Q: A valine on an exposed β-strand marks this site on a bacterial methyltransferase domain-containing protein. How does a 78-residue minibinder meet it, starting from these sequences?

Target: MTTPVSASHWDAVYDGRADRDLTWHQEDPQPSLDLVLQGGPAGNLSVIDIGAGRARLGRALIASGVRDLALLDLSPIALAGVTAQFADLAVQPRLIVADVTTWTPDRRWNVWHDRAVFHFLTEPEQRAAYRRRLIEATEPGARVIIATFAEDGPERCSGLPVMRHDAASLSRELGDGFELLQSFRHLHQTPSGRSQAFRYSVFRRR

Starting binder: MYRIVFFNLLPSGEIRFNPKIFDIDKSREEAEEAAKRIRKENPEFSIYAIIDGPLVLLFDSKNGKRIDFEEILKKLRR

Computed backbone of the complex, before any changes:
Amino acid sequence: MTTPVSASHWDAVYDGRADRDLTWHQEDPQPSLDLVLQGGPAGNLSVIDIGAGRARLGRALIASGVRDLALLDLSPIALAGVTAQFADLAVQPRLIVADVTTWTPDRRWNVWHDRAVFHFLTEPEQRAAYRRRLIEATEPGARVIIATFAEDGPERCSGLPVMRHDAASLSRELGDGFELLQSFRHLHQTPSGRSQAFRYSVFRRR
Amino acid sequence: MYRIVFFNLLPSGEIRFNPKIFDIDKSREEAEEAAKRIRKENPEFSIYAIIDGPLVLLFDSKNGKRIDFEEILKKLRR
């Protein structure tokens, strides 16, 4: 007896493993939460989180007083799960299913946060497309936070190749329109106990 | 327990409406049958998901048929 192929595809849900079983899953939203909130009073921030996943950062941001939040993810599965988490909150995030490289922003935000999305863009044209969306989606003066696997971190994430970055290489990718404010290495512990080195870089859009 | 979440996915990729959520403490088959009835009572939604922990099944709310992730991505990229 066989199940329908499309049903089996979604039932297999190998992408829908429990949050703590995903290698890139971040139970603790730090240092991202602090980096976002350093942009100013929470009520004045407009935040878009690229690759929001299961929205751990987003929940922490709302709890901290952010009222203007957008969550963007390629996976409608991830965002469907998020809708349940936010259903009873007075502040409802805006949910966007999109590929960040082909998405057409309809407004500008003053904080752009990306953890573990940019590093999947291994081709120059993908990174150029990302930069174009970033410029379209941010105000002058916006705070831009991008975290990738560090220059000494893994070369693959979830079985896919990544391009690792240090502050200099990421600064070159974004160009002169973005001023580097800080950069640091941060060690992430996977659910299995492995360590993954991340490079967090914070820019100001000129 | 199965959670049924109804929402709209716009061509832009935005989820426009605040979702409607129903919890069904029954079998998967019974949750799917309940979703078929509920979708007809809530015609404003375009997609629903049936969720049990990591398991997420996506359906076209207009006709009740399964949809897959890649079909959604193709529509968003037009």

A: The binder's second strand pairs with the target's strand, G13 making a backbone hydrogen bond to that valine, V97, and I15 to L95. Nearby, binder F7, V56 and L58 rest on the target helix carrying P76, I77 and A80. All structures here, and every gain, loss or absence of effect, are computational estimates rather than measurements. Each mutant is compared with the parent sequence, the best design so far.

Q: What does E70A/L76W do? Both lie in the binder's second helix, where E70 has no steady target contact and L76 packs against target V97.

A: It is predicted to leave the stability of the complex about unchanged, so the parent sequence stays. A70 only grazes target S8 and W76 only grazes V97, while binder F69 and L73 lose packing on target W10 and L74. These contacts may be peripheral.

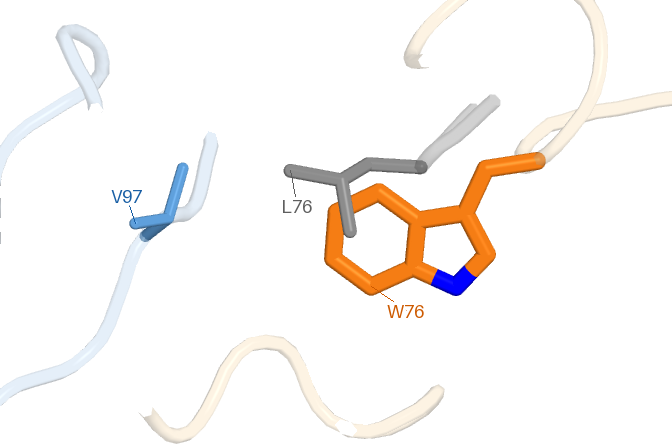
L76W beside target V97, with the old binder laid onto the new pose, the old side chain gray, the new one orange and target residues blue. In every panel, a dashed line is a polar contact in that particular model; the description keeps to bonds found in a majority of the models.

Q: And S12D/I67T, in the binder's loops? S12 brushes target V97, and I67 makes no lasting contact.

A: The pair is predicted to destabilize the complex and is dropped. The mutant has no reliable pose, so any explanation is tentative. An aspartate might add repulsion near target D106, already close to binder E14, but I67T could equally be responsible.

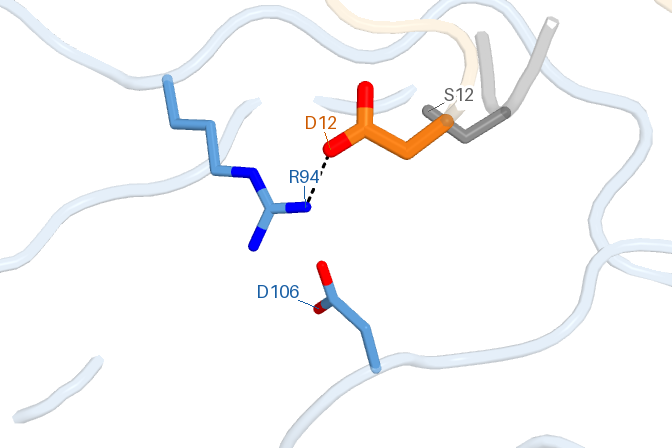
S12D with target R94 and D106.

Q: G53 is a binder loop residue without a steady partner on the target. What happens with G53D?

A: This mutation is predicted to stabilize the complex greatly, and the mutant becomes the parent sequence. D53 forms salt bridges with target R54 and R56, and binder V56 gains packing on target G81. Placing a carboxylate by these arginines probably outweighs what is lost: binder F69 on W10, L73 on L74, and the salt bridge from binder R77 to target D99.

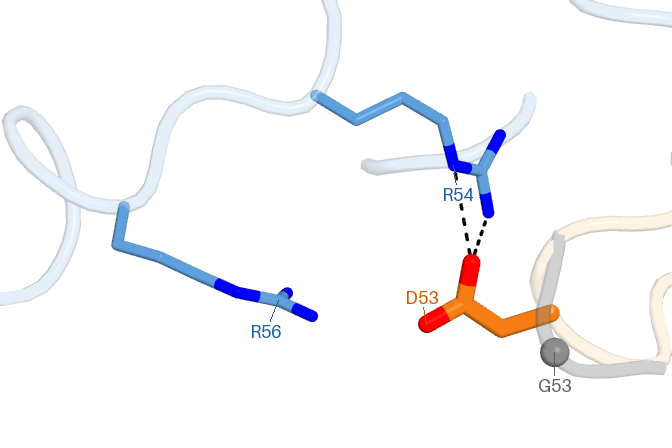
G53D with target R54 and R56, the old binder laid onto the new pose.

Q: What about G13E, where the binder's strand hydrogen-bonds to the backbone of target V97?

A: It is predicted to destabilize the complex severely and is not kept. No dependable pose emerges. Glycine can adopt backbone angles and fit spaces that other residues cannot, so glutamate may disrupt the end of the strand pairing.

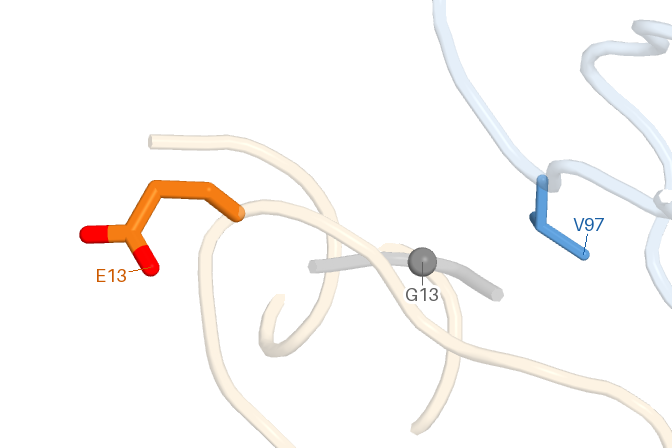
G13E with target V97, the mutant laid onto the earlier design's pose.

Q: F69, in the binder's second helix, rests on target P76. How does F69L fare?

A: The leucine is predicted to destabilize the complex, so F69 remains. L69 touches both P76 and I77 of the target, so the contacts do not explain the result. An aromatic face may simply suit the proline ring better.

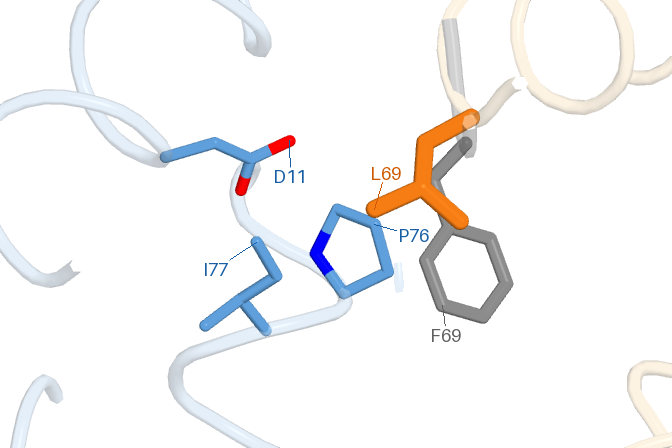
F69L with target D11, P76 and I77.

Q: Binder I15 packs against target L79, L95 and V97, besides its backbone bond to L95. What does I15V do?

A: Removing that one methylene is predicted to destabilize the complex strongly, and the mutation is discarded. V15 keeps the backbone bond and the packing on L95 but no longer reaches L79 or V97. Binder V56 also leaves target G81, and binder R66 loses a salt bridge to target D15. Valine seems too short to fill this hydrophobic pocket.

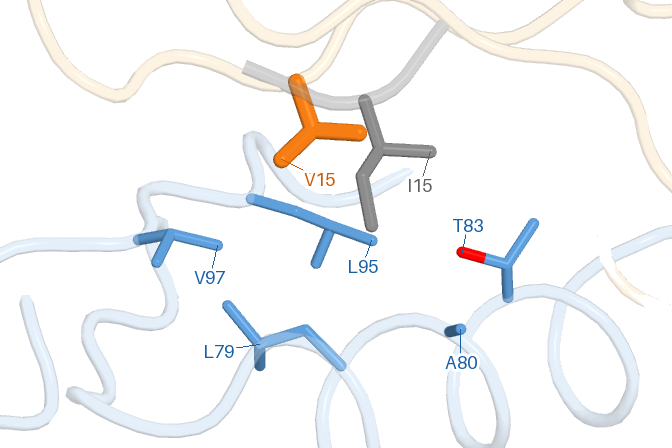
I15V among target L79, A80, T83, L95 and V97.

Q: How about V5Y/F17H? V5, on the binder's first strand, just reaches target T83, while F17, in a loop, packs on T83 and L95.

A: Together they are predicted to destabilize the complex, leaving the parent sequence in place. Y5 lies against target A80 and T83, H17 keeps only L95, and binder V56 comes off G81. The smaller, more polar histidine may cover this patch poorly, or tyrosine may crowd the helix; the mutant cannot separate the two.

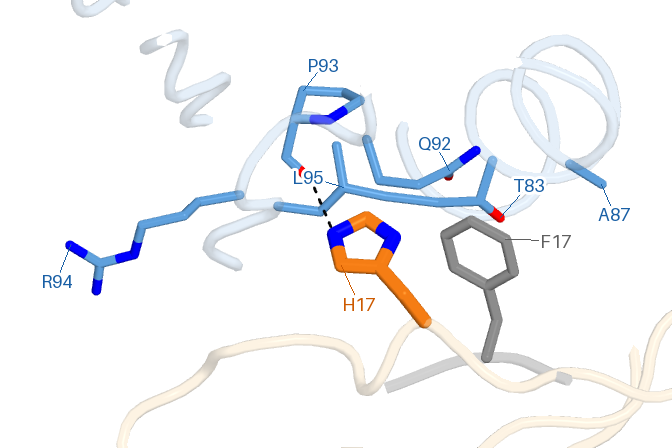
F17H with target T83, Q92, P93 and L95.

Q: What does I15Q do at the binder's strand position facing target L79, L95 and V97?

A: Glutamine is predicted to destabilize the complex sharply, and I15 stays. The pose is too uncertain to read contacts from, but burying an amide among nonpolar side chains would be costly. Alongside I15V, this suggests the pocket needs both sufficient size and hydrophobicity.

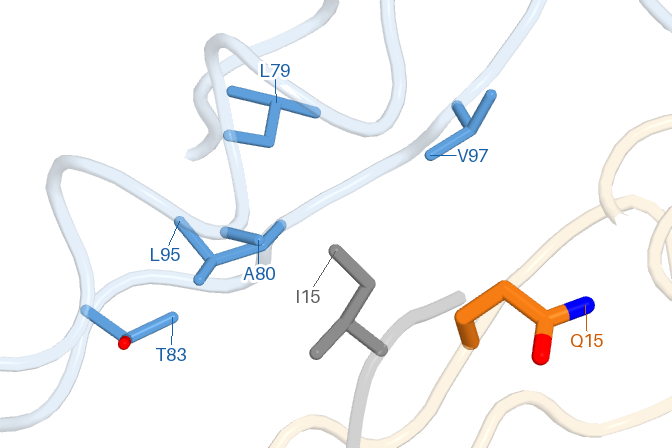
I15Q with target L79, L95 and V97, the mutant laid onto the earlier design's pose.

Q: And E14P/L58V, on the binder's second and fifth strands? E14 forms a salt bridge with target R94, and L58 packs on target I77.

A: This combination is predicted to destabilize the complex heavily and is set aside. No trustworthy pose is found. Proline removes the charge and lacks a backbone NH, which could distort the pairing strand, while valine shortens the reach toward the helix. Either might contribute.

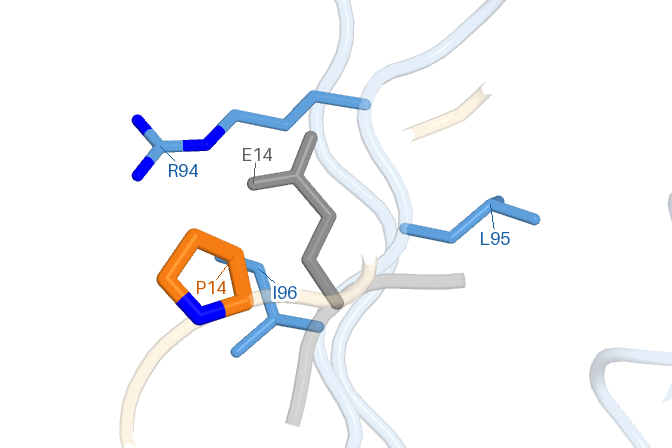
E14P with target R94, L95 and I96.

Q: What comes of V5T/F17Y? In the parent sequence, V5 skims target T83 and F17 lies against T83 and L95.

A: The mutant is predicted to stabilize the complex and takes over as the parent sequence. T5 hydrogen-bonds to target T83 and packs on A84. Y17 keeps the old packing, adds Q92 and hydrogen-bonds to the backbone of P93, although binder R66 loses its salt bridge to target D15. Each new hydroxyl finds a partner with little change in shape, which may explain the gain, but neither mutation is isolated here.

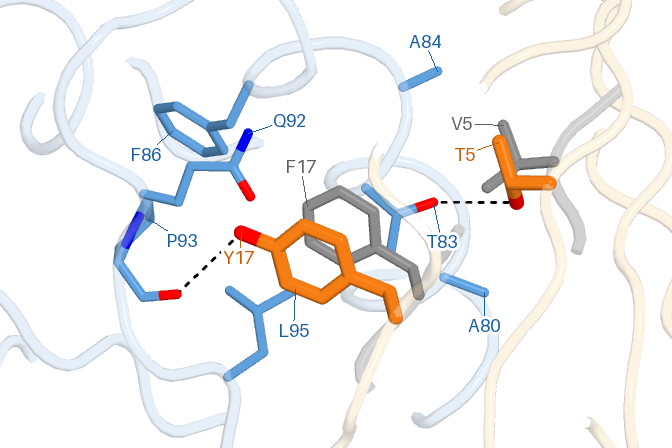
V5T/F17Y with target T83, A84, Q92, P93 and L95.

Q: The binder's loop residue S12 lightly touches target I96 and V97. What is the effect of S12Y?

A: It is predicted to destabilize the complex and is not carried forward. Y12 makes the same faint contacts. Elsewhere, binder R3 gains contact with target A84 and D53 regains a salt bridge to R56, while binder P54 leaves target R17. These shifts give no clear reason. With S12D also in a destabilizing mutant, this turn may prefer serine.

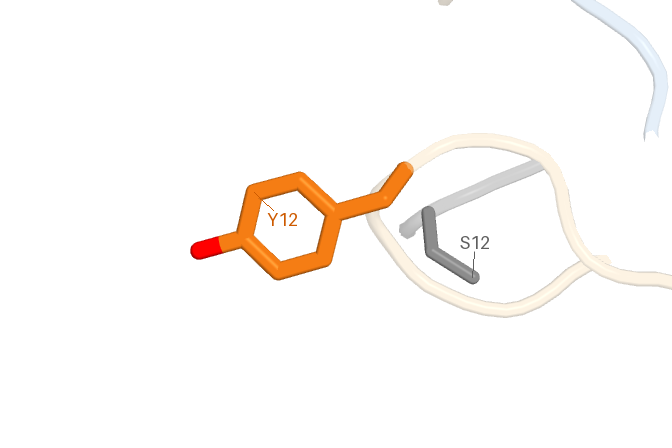
S12Y, with no target residue close enough to be drawn.

Q: What about L55Y, on the binder's fifth strand, where leucine hardly touches target D15?

A: It is predicted neither to stabilize nor to destabilize the complex appreciably, so the parent sequence stands. Y55 packs on target G16, binder R3 on A84 and binder L76 on V97. Binder D53 moves away from the like charge of target D19, but P54 loses target R17 and A18. The gains and losses may cancel.

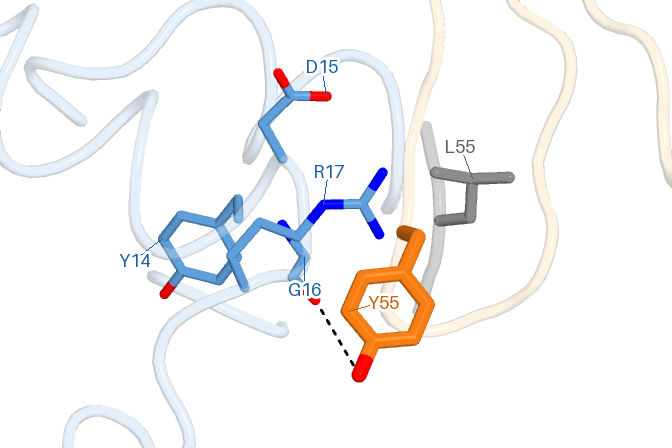
L55Y with target Y14, D15, G16 and R17.

Q: And Y17F/E44Q? Binder Y17 packs on target T83, Q92 and L95 and bonds to the P93 backbone, while E44 sits in a loop with no steady contact.

A: The complex is predicted to be about as stable as before, and the parent sequence is retained. F17 gives up the hydrogen bond, keeps the packing and adds target A87; Q44 finds no partner. The ring therefore seems to matter more than its hydroxyl. This hints that V5T supplied much of the earlier gain, though E44Q clouds the comparison.

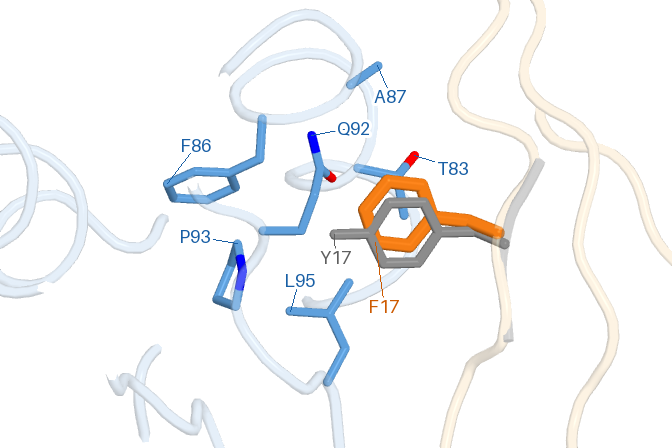
Y17F with target T83, A87, Q92, P93 and L95.

Q: How does Y17P/P54I turn out? Y17 has those same contacts, and the binder's loop residue P54 packs on target R17 and A18, with a backbone hydrogen bond to target R54.

A: These mutations are predicted to destabilize the complex drastically, and neither is kept. P17 has no steady contact, and I54 merely brushes target Y14, G16 and R17. Binder T5 and V5's former neighbour across the helix, I21, both leave target A84, and I15 loses L79, despite new packing from binder R3, P19 and F69. Losing the aromatic ring plausibly loosens this region, but P54I may share the blame.

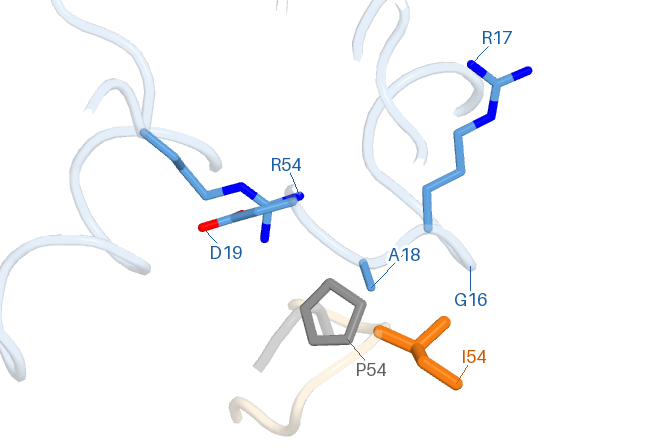
P54I with target G16, R17, A18, D19 and R54.

Q: What does N18T/I21V do? Both are in a binder loop, N18 without steady contact and I21 against target A84 and A87.

A: The pair is predicted to stabilize the complex, giving a new parent sequence. T18 still has no partner, and V21 keeps both alanines. Binder R3 gains a hydrogen bond to the backbone of target A84, and P19 packs on A87. The loop may settle closer to the helix, though neither mutation can be credited alone.

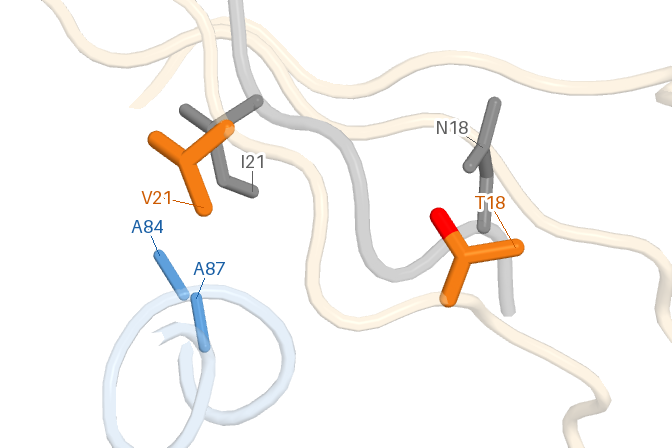
N18T/I21V with target A84 and A87.

Q: Which design is best overall?

A: That one, carrying V5T/F17Y/N18T/I21V/G53D. Relative to the start, these mutations are predicted to stabilize the complex greatly, and the modelled interface is confident.

Final binder: MYRITFFNLLPSGEIRYTPKVFDIDKSREEAEEAAKRIRKENPEFSIYAIIDDPLVLLFDSKNGKRIDFEEILKKLRR

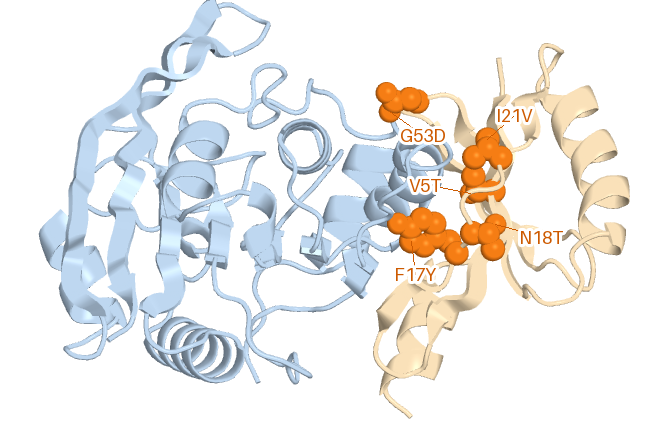
The whole final complex, with the target pale blue, the binder pale orange and side chains that differ from the start as orange spheres.

Q: What does this target want from a binder?

A: The predictions favor a strand paired with target L95 and V97, with glycine at binder position 13 and isoleucine at 15 filling the pocket by L79. They favor an acid at 53 beside target R54, phenylalanine or tyrosine at 17 over L95, and phenylalanine at 69 on P76. Along the helix from target T83 to A87, compact residues do well, with threonine at 5 and valine at 21, though each arrives alongside another mutation.

They disfavor glutamate at 13, a shorter or polar side chain at 15, leucine at 69 and tyrosine at 12. Proline at 14 or 17 also looks best avoided, on the less certain evidence of paired mutations.